# Reading a minibinder interface on pyridoxamine 5'-phosphate oxidase

The surface covered here is a face of pyridoxamine 5'-phosphate oxidase from Actinomycetota, built mostly of β-strands and mixing hydrophobic and charged side chains. A 64-residue minibinder meets it with a helix, a strand and a loop. All structures and binding effects below are computed, and none is measured.

Target sequence: MEIDEARMEVLSEQECLKLLGSVAVGRVVYTVRALPAVQPVNFVVDSGGVVFRTGEGTKFALAVRGAIVAFEADEFDLENRTGWDVTVTGHAREIHDPQEVARLRRVLRPWAPGVKEHFIRIAPEIVTGRRLVRPAVEAPAEER

Starting binder: DYVDFDIEIKDKEDGKTYDARFRVHKDGSAELVSFSGELDEKMKLYLFVIKIKVAFLYFILYNN

Backbone model:
């Protein structure tokens, strides 16, 4: 039960959400005609859930609304073999409350061209993540 | 040879906790060894994503 499990830490939900707040792009994984599909999105964490924007009438927009989806973000340093990944899974539903939409429009600005006026929230029904840590390096007390 | 990944899954929608075990082989292939619940739509999607993630974590750690 040693070396390789010592290199992985299971993250709490709180740690997962904090790490998600440190990046701006993730991936929505959803189902279209019984096949998995993946869509990169700009996102924010809001009240523990993931919020992203969609355009009108795209296949992506239609497929995720009211559906169960997964969202994943990660960041890795390949030289040091460290990093983390976080997955959020739950029902994706459009936010219709005008006050919430106005607030979210200020914090989640589109990076891609085009009009994306629909705000979709993934409920944080399952939030899991792992961190790859640097191997413990035990140095004896300084002596020389 | 292979490495097993044990995952605890807390689903706030039903208030239940599930356990899954994945196995990643030396060739990088991954498989679900066991799951304590039923494979409904949500769990199939979650476990599909996790299978990819554990295979990737194995690749990062052991592919020199």
């Amino acid at each position: 039960m040693e070396i390789d499990e010592a290199r992985m830490e299971v993250l709490s939900e709180q740690e997962c959400l904090k790490l998600l707040g440190s990046v701006a792009v993730g991936r929505v994984v959803y189902t279209v005609r019984a096949l998995p599909a993946v869509q990169p999105v700009n996102f924010v964490v809001d009240s523990g859930g993931v919020v992203f924007r969609t355009g009108e009438g795209t296949k992506f927009a239609l497929a995720v609304r009211g559906a169960i989806v997964a969202f994943e973000a990660d960041e890795f340093d390949l030289e040091n073999r460290t990093g983390w990944d976080v997955t959020v899974t739950g029902h994706a539903r459009e936010i219709h409350d005008p006050q919430e939409v106005a607030r979210l429009r200020r914090v989640l600005r589109p990076w891609a061209p085009g009009v994306k006026e629909h705000f979709i929230r993934i409920a944080p029904e399952i939030v899991t993540g792992r961190r790859l840590v640097r191997p413990a390096v035990e140095a004896p007390a300084e002596e020389r | 040879d292979y490495v097993d990944f044990d995952i605890e899954i807390k689903d706030k929608e039903d208030g239940k906790t599930y356990d899954a075990r994945f196995r990643v082989h030396k060739d990088g292939s991954a498989e679900l060894v066991s799951f304590s619940g039923e494979l409904d739509e949500k769990m199939k999607l979650y476990l599909f994503v996790i299978k990819i993630k554990v295979a990737f974590l194995y690749f990062i750690l052991y592919n020199n």

Each round makes one swap in the reference, meaning the best binder so far.

## Round 1: What does I60T do near the end of the binder's helix?

Prediction: The modelled interface deteriorates sharply. In the reference, I60 nestles against target L78, R81 and L132. The variant has no reliable placement, so its contacts are unknown. Threonine is smaller and more polar than isoleucine, and probably covers this largely hydrophobic patch poorly.

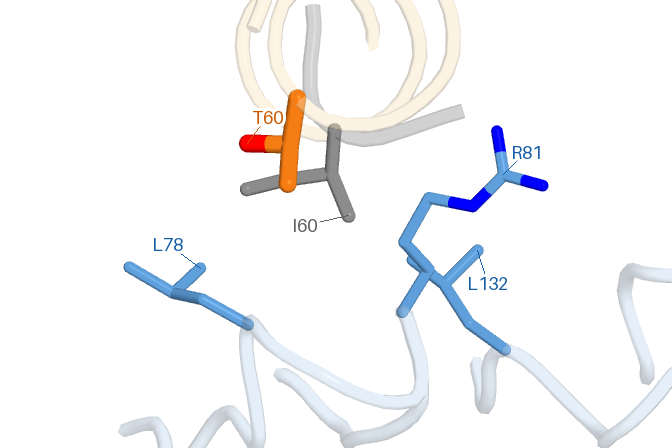
I60T overlaid on the reference pose near target L78, R81 and L132, with the old side chain gray, the new one orange and target residues blue. Throughout, dashed lines are the polar contacts of just the one model drawn; the text goes by what most predictions agree on, which may be fewer bonds.

## Round 2: What follows from V49G in the middle of the helix?

Prediction: This variant is expected to be a much weaker binder. Binder V49 rests on target V29, whereas the glycine version cannot be positioned with confidence. Glycine removes the hydrophobic side chain and tends to loosen helices, and either effect could be responsible.

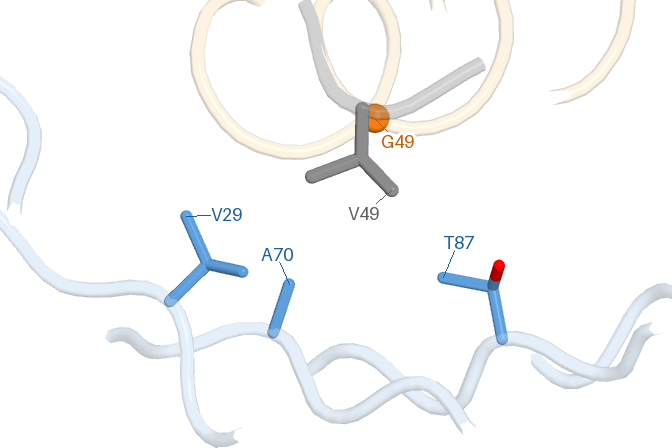
V49G overlaid on the reference pose near target V29, A70 and T87.

## Round 3: How does E13H play out in the binder's loop?

Prediction: The modelled interaction stays about as strong, and the swap is not kept. Binder E13 lies against target E125, bringing two negative charges together. Histidine removes that pairing and touches both E125 and H91 on the target. Elsewhere, binder L45 and Y62 gain contacts while E41 loses one. The like-charge pairing apparently costs little, perhaps because the loop is exposed to water.

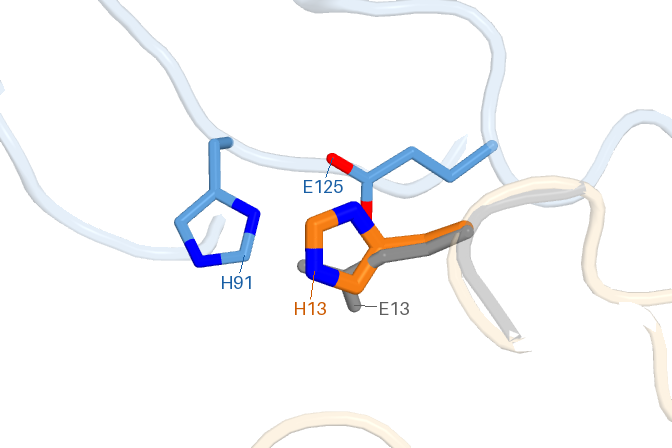
E13H with target H91 and E125.

## Round 4: What happens with K12E, one position earlier?

Prediction: The swap is expected to reduce affinity greatly. Binder K12 forms a salt bridge with the target's E13, hydrogen-bonds to the backbone of target P124, and meets target E125 through packing and a backbone-to-backbone hydrogen bond. No dependable pose emerges for the variant. Losing the positive amine is a likely cause, and glutamate also brings a negative charge to an acidic site.

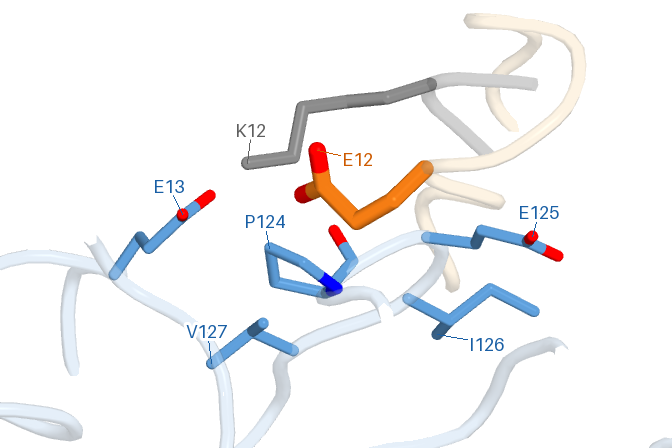
K12E overlaid on the reference pose near target E13, P124 and E125.

## Round 5: How does the helix respond to I60W?

Prediction: The modelled interaction gets much weaker. Tryptophan touches the same target residues as isoleucine: L78, R81 and L132. Next door, however, binder L61 loses its contact with target R7 and its backbone hydrogen bond to target R81. The bulky ring seems to disturb the seating of the helix end.

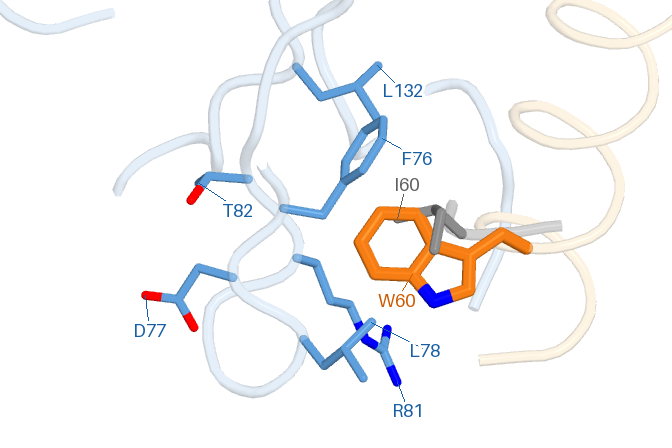
I60W among target F76, L78, R81 and L132.

## Round 6: What comes of K10Y in the binder's strand?

Prediction: This variant is expected to be a stronger binder, and it becomes the reference. Both lysine and tyrosine only graze target E125 and I126, so the contacts do not explain the gain. Tyrosine generally suits β-strands and might steady the binder's own fold, but that is conjecture.

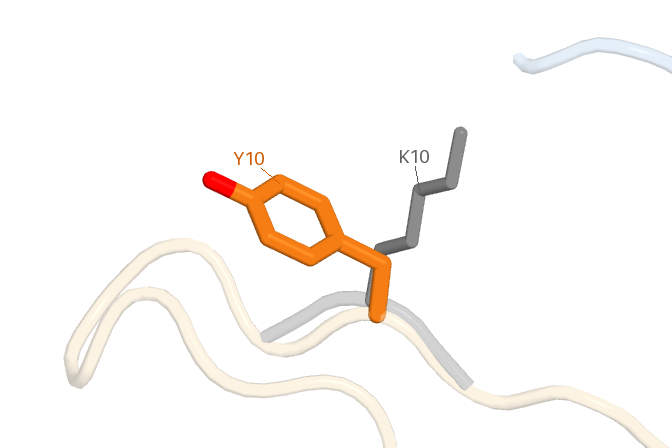
K10Y, with no target residue near enough to be drawn.

## Round 7: What is the effect of I7W on the same strand?

Prediction: Expected affinity is essentially unchanged, so I7 stays. Isoleucine hardly reaches target R130, while tryptophan lies against it, as aromatic rings often do with arginine. Meanwhile, binder Y46 stops packing against target T128, and the gain and loss may cancel.

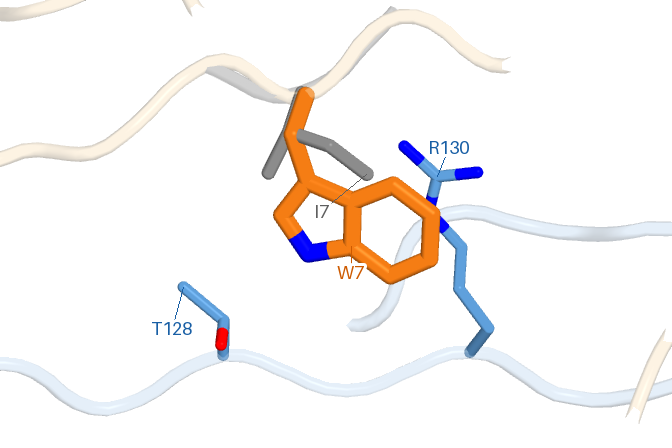
I7W with target T128 and R130.

## Round 8: How does K53I fare midway along the helix?

Prediction: A large deterioration appears in the modelled interface. Binder K53 lies against target E72 and D85 and forms salt bridges with E72 and D74. With isoleucine, the binder's placement becomes uncertain. A branched hydrocarbon is plausibly a poor neighbor for these carboxylates, which it could shield from water without offering a polar partner.

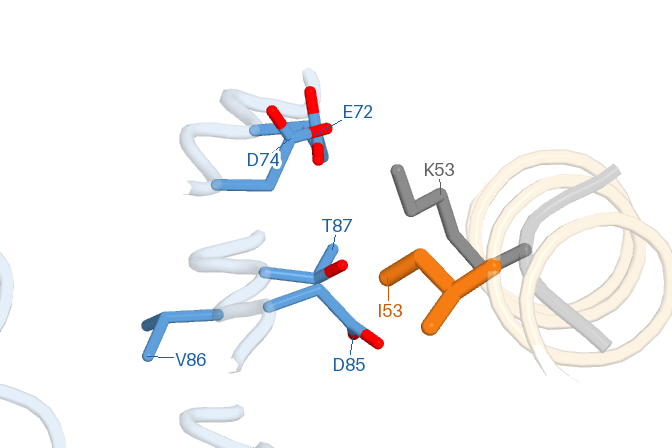
K53I overlaid on the reference pose near target E72, D74 and D85.

## Round 9: What does K12Q do in the loop?

Prediction: The variant is expected to be a far weaker binder. Like the glutamate version, it yields no trustworthy pose to compare with lysine's links to target E13, P124 and E125. Glutamine is neutral and can donate hydrogen bonds, so repulsion alone cannot account for both results. The site appears to need lysine's positive charge, its reach, or both.

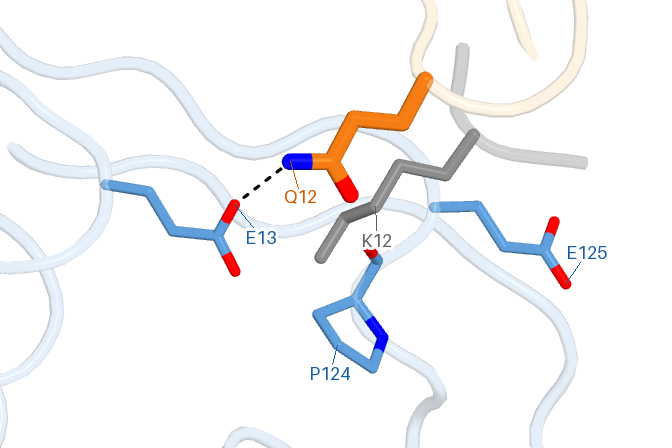
K12Q with target E13, P124 and E125.

## Round 10: What results from the charge reversal K53E?

Prediction: The modelled interaction holds roughly level, and K53 is retained. The salt bridges to target E72 and D74 disappear, and glutamate sits against the like-charged target D85. Binder L57 picks up a contact with target R130.

Those salt bridges therefore seem dispensable. Taken with K53I, this suggests that the position needs a flexible, polar, helix-friendly side chain more than a particular charge.

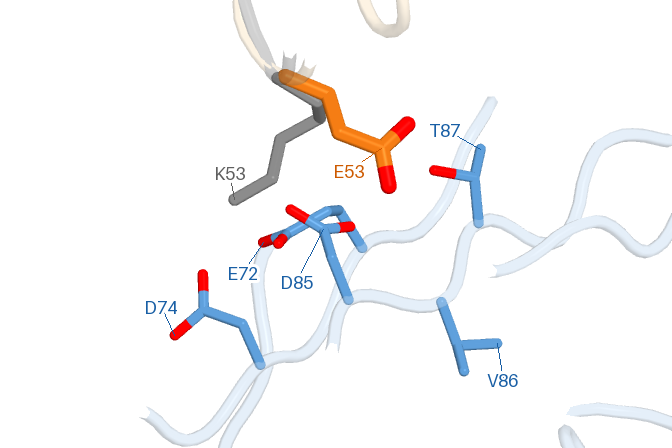
K53E with target E72, D74 and D85.

## Round 11: Where does D6Y in the strand lead?

Prediction: The modelled interface is about as good as before, and the reference stands. Binder residue 6 hydrogen-bonds to target R130 through its own backbone, whether it is aspartate or tyrosine. The ring adds no contact, which probably explains why the side chain matters so little.

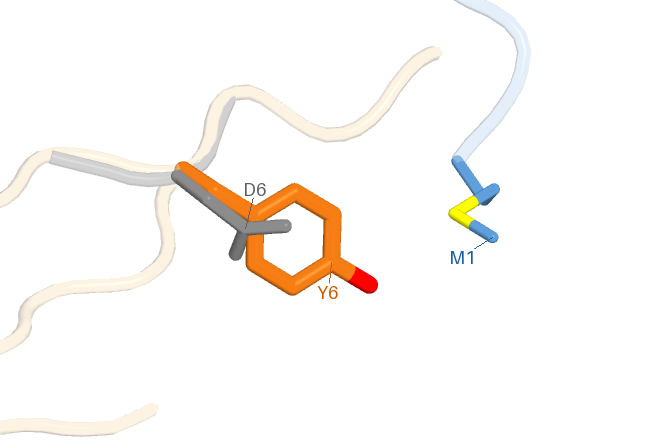
D6Y with target M1.

## Round 12: How does the loop take E13S?

Prediction: No real change in affinity is expected, and the swap is set aside. Serine still touches target E125, without glutamate's like charge. Three quite different side chains give similar results at binder position 13, suggesting that it contributes little.

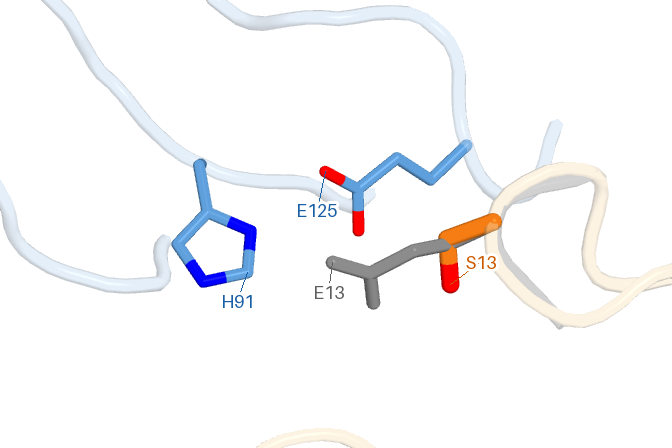
E13S with target H91 and E125.

## Round 13: What happens with L61P at the end of the helix?

Prediction: The modelled interaction gets far weaker. Proline keeps leucine's contact with target L132 and the backbone hydrogen bond to target R81, but loses target R7. Binder F5 also lets go of target M8, and binder I60 of R81. Proline lacks the amide hydrogen that a helix uses, so a distorted final turn may be spreading the disruption.

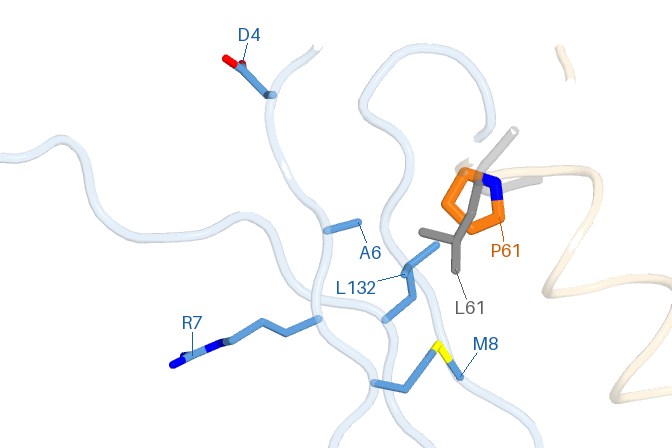
L61P near target R7, M8 and L132.

## Round 14: What comes of I60F in the helix?

Prediction: This swap is expected to reduce affinity. In the current reference, I60 touches target F76, L78, R81 and L132. Phenylalanine keeps all four and adds D77, so more contacts need not mean a better fit. With threonine and tryptophan also scoring below isoleucine, the site appears to prefer a medium-sized aliphatic side chain.

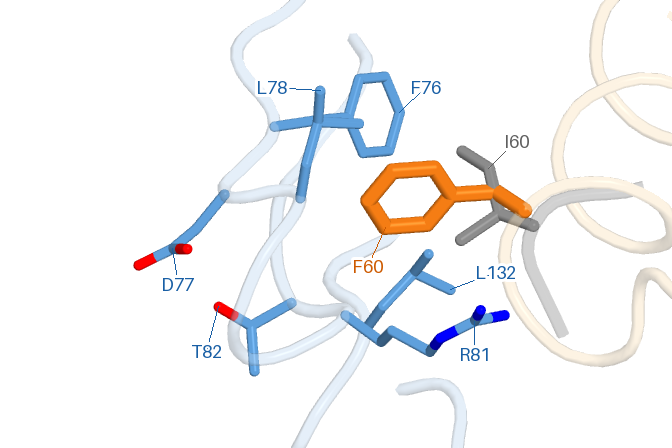
I60F among target F76, D77, L78, R81 and L132.

## Round 15: What does L57Y do one helical turn earlier?

Prediction: The modelled interface improves, and this variant is the new reference. Leucine touches target M8, F76 and L132. Tyrosine gives up F76, keeps the other two, reaches D85 and R130, and hydrogen-bonds to D85. Binder V49 gains target T87, while binder L45 and L61 lose target A70 and L132, respectively.

Tyrosine probably suits this mixed site because its ring preserves hydrophobic packing while its hydroxyl can engage a carboxylate.

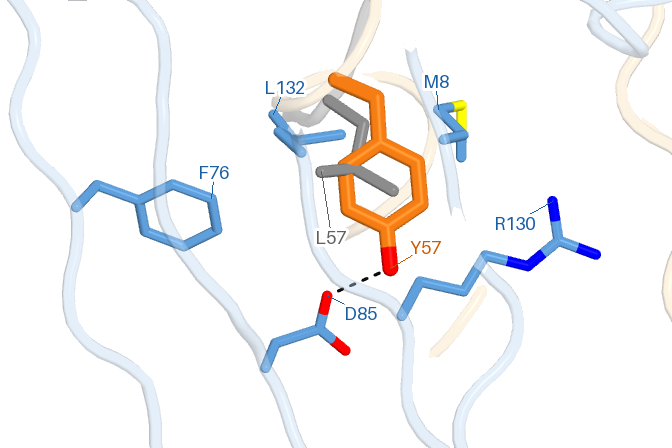
L57Y with target M8, F76, D85, R130 and L132.

## Round 16: What follows from I7Y in the strand?

Prediction: The swap is expected to enhance affinity, and it is carried forward. Tyrosine settles against target R130, which isoleucine only brushes. Binder Y2 gains a backbone-to-backbone hydrogen bond with target M1, and binder Y57 gains contact with target F76 and a hydrogen bond to the backbone of D85.

Tryptophan also reaches R130 without a net gain, so that contact alone is an incomplete explanation. The smaller ring may fit with less disturbance, although the two swaps are made in different references.

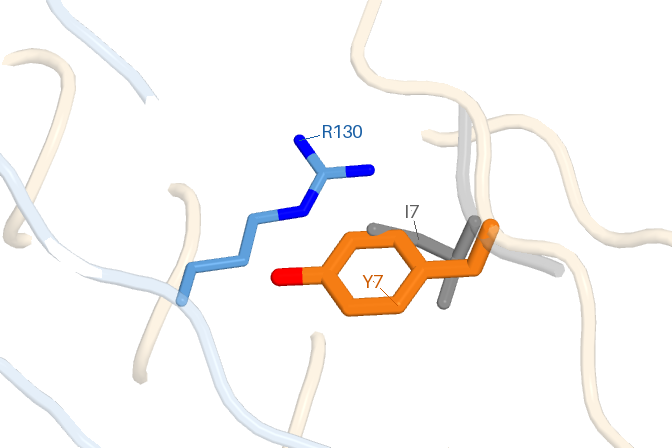
I7Y with target R130.

## The resulting design

The best design combines K10Y, L57Y and I7Y. It is expected to be a much stronger binder than the starting sequence, and its interface is modelled with confidence.

Final binder: DYVDFDYEIYDKEDGKTYDARFRVHKDGSAELVSFSGELDEKMKLYLFVIKIKVAFYYFILYNN

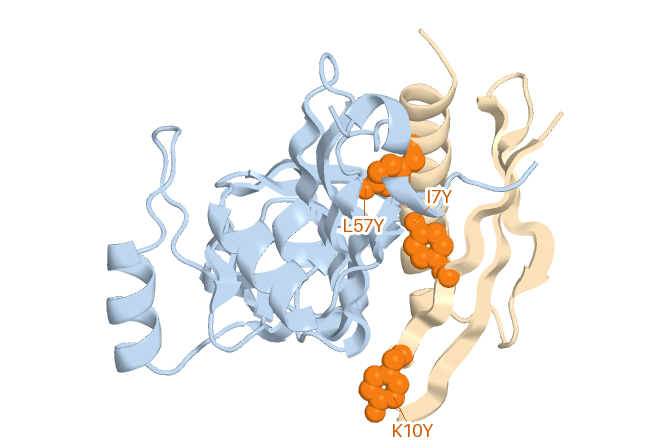
The whole final complex, with the target pale blue, the binder pale orange and side chains that differ from the start as orange spheres.

## What this target wants from a binder

Along the binder's helix, the predictions favor hydrophobic side chains of well-matched size: valine at 49 against target V29, isoleucine at 60 against F76, L78, R81 and L132, and leucine at 61 against R7 and L132. They favor tyrosine at 57, where hydrophobic surface meets target D85, and accept lysine or glutamate at 53. Binder K42, L45, Y46, F48 and F56 also line the modelled interface, but no swap probes them.

In the binder's loop and strand, the predictions favor lysine at 12 facing target E13 and P124, tyrosine at 7 against target R130, and, for unclear reasons, tyrosine at 10. Positions 6 and 13 tolerate the alternatives tried.

The predictions argue against glycine at 49, isoleucine at 53, threonine or a bulky aromatic at 60, proline at 61, and glutamate or glutamine at 12.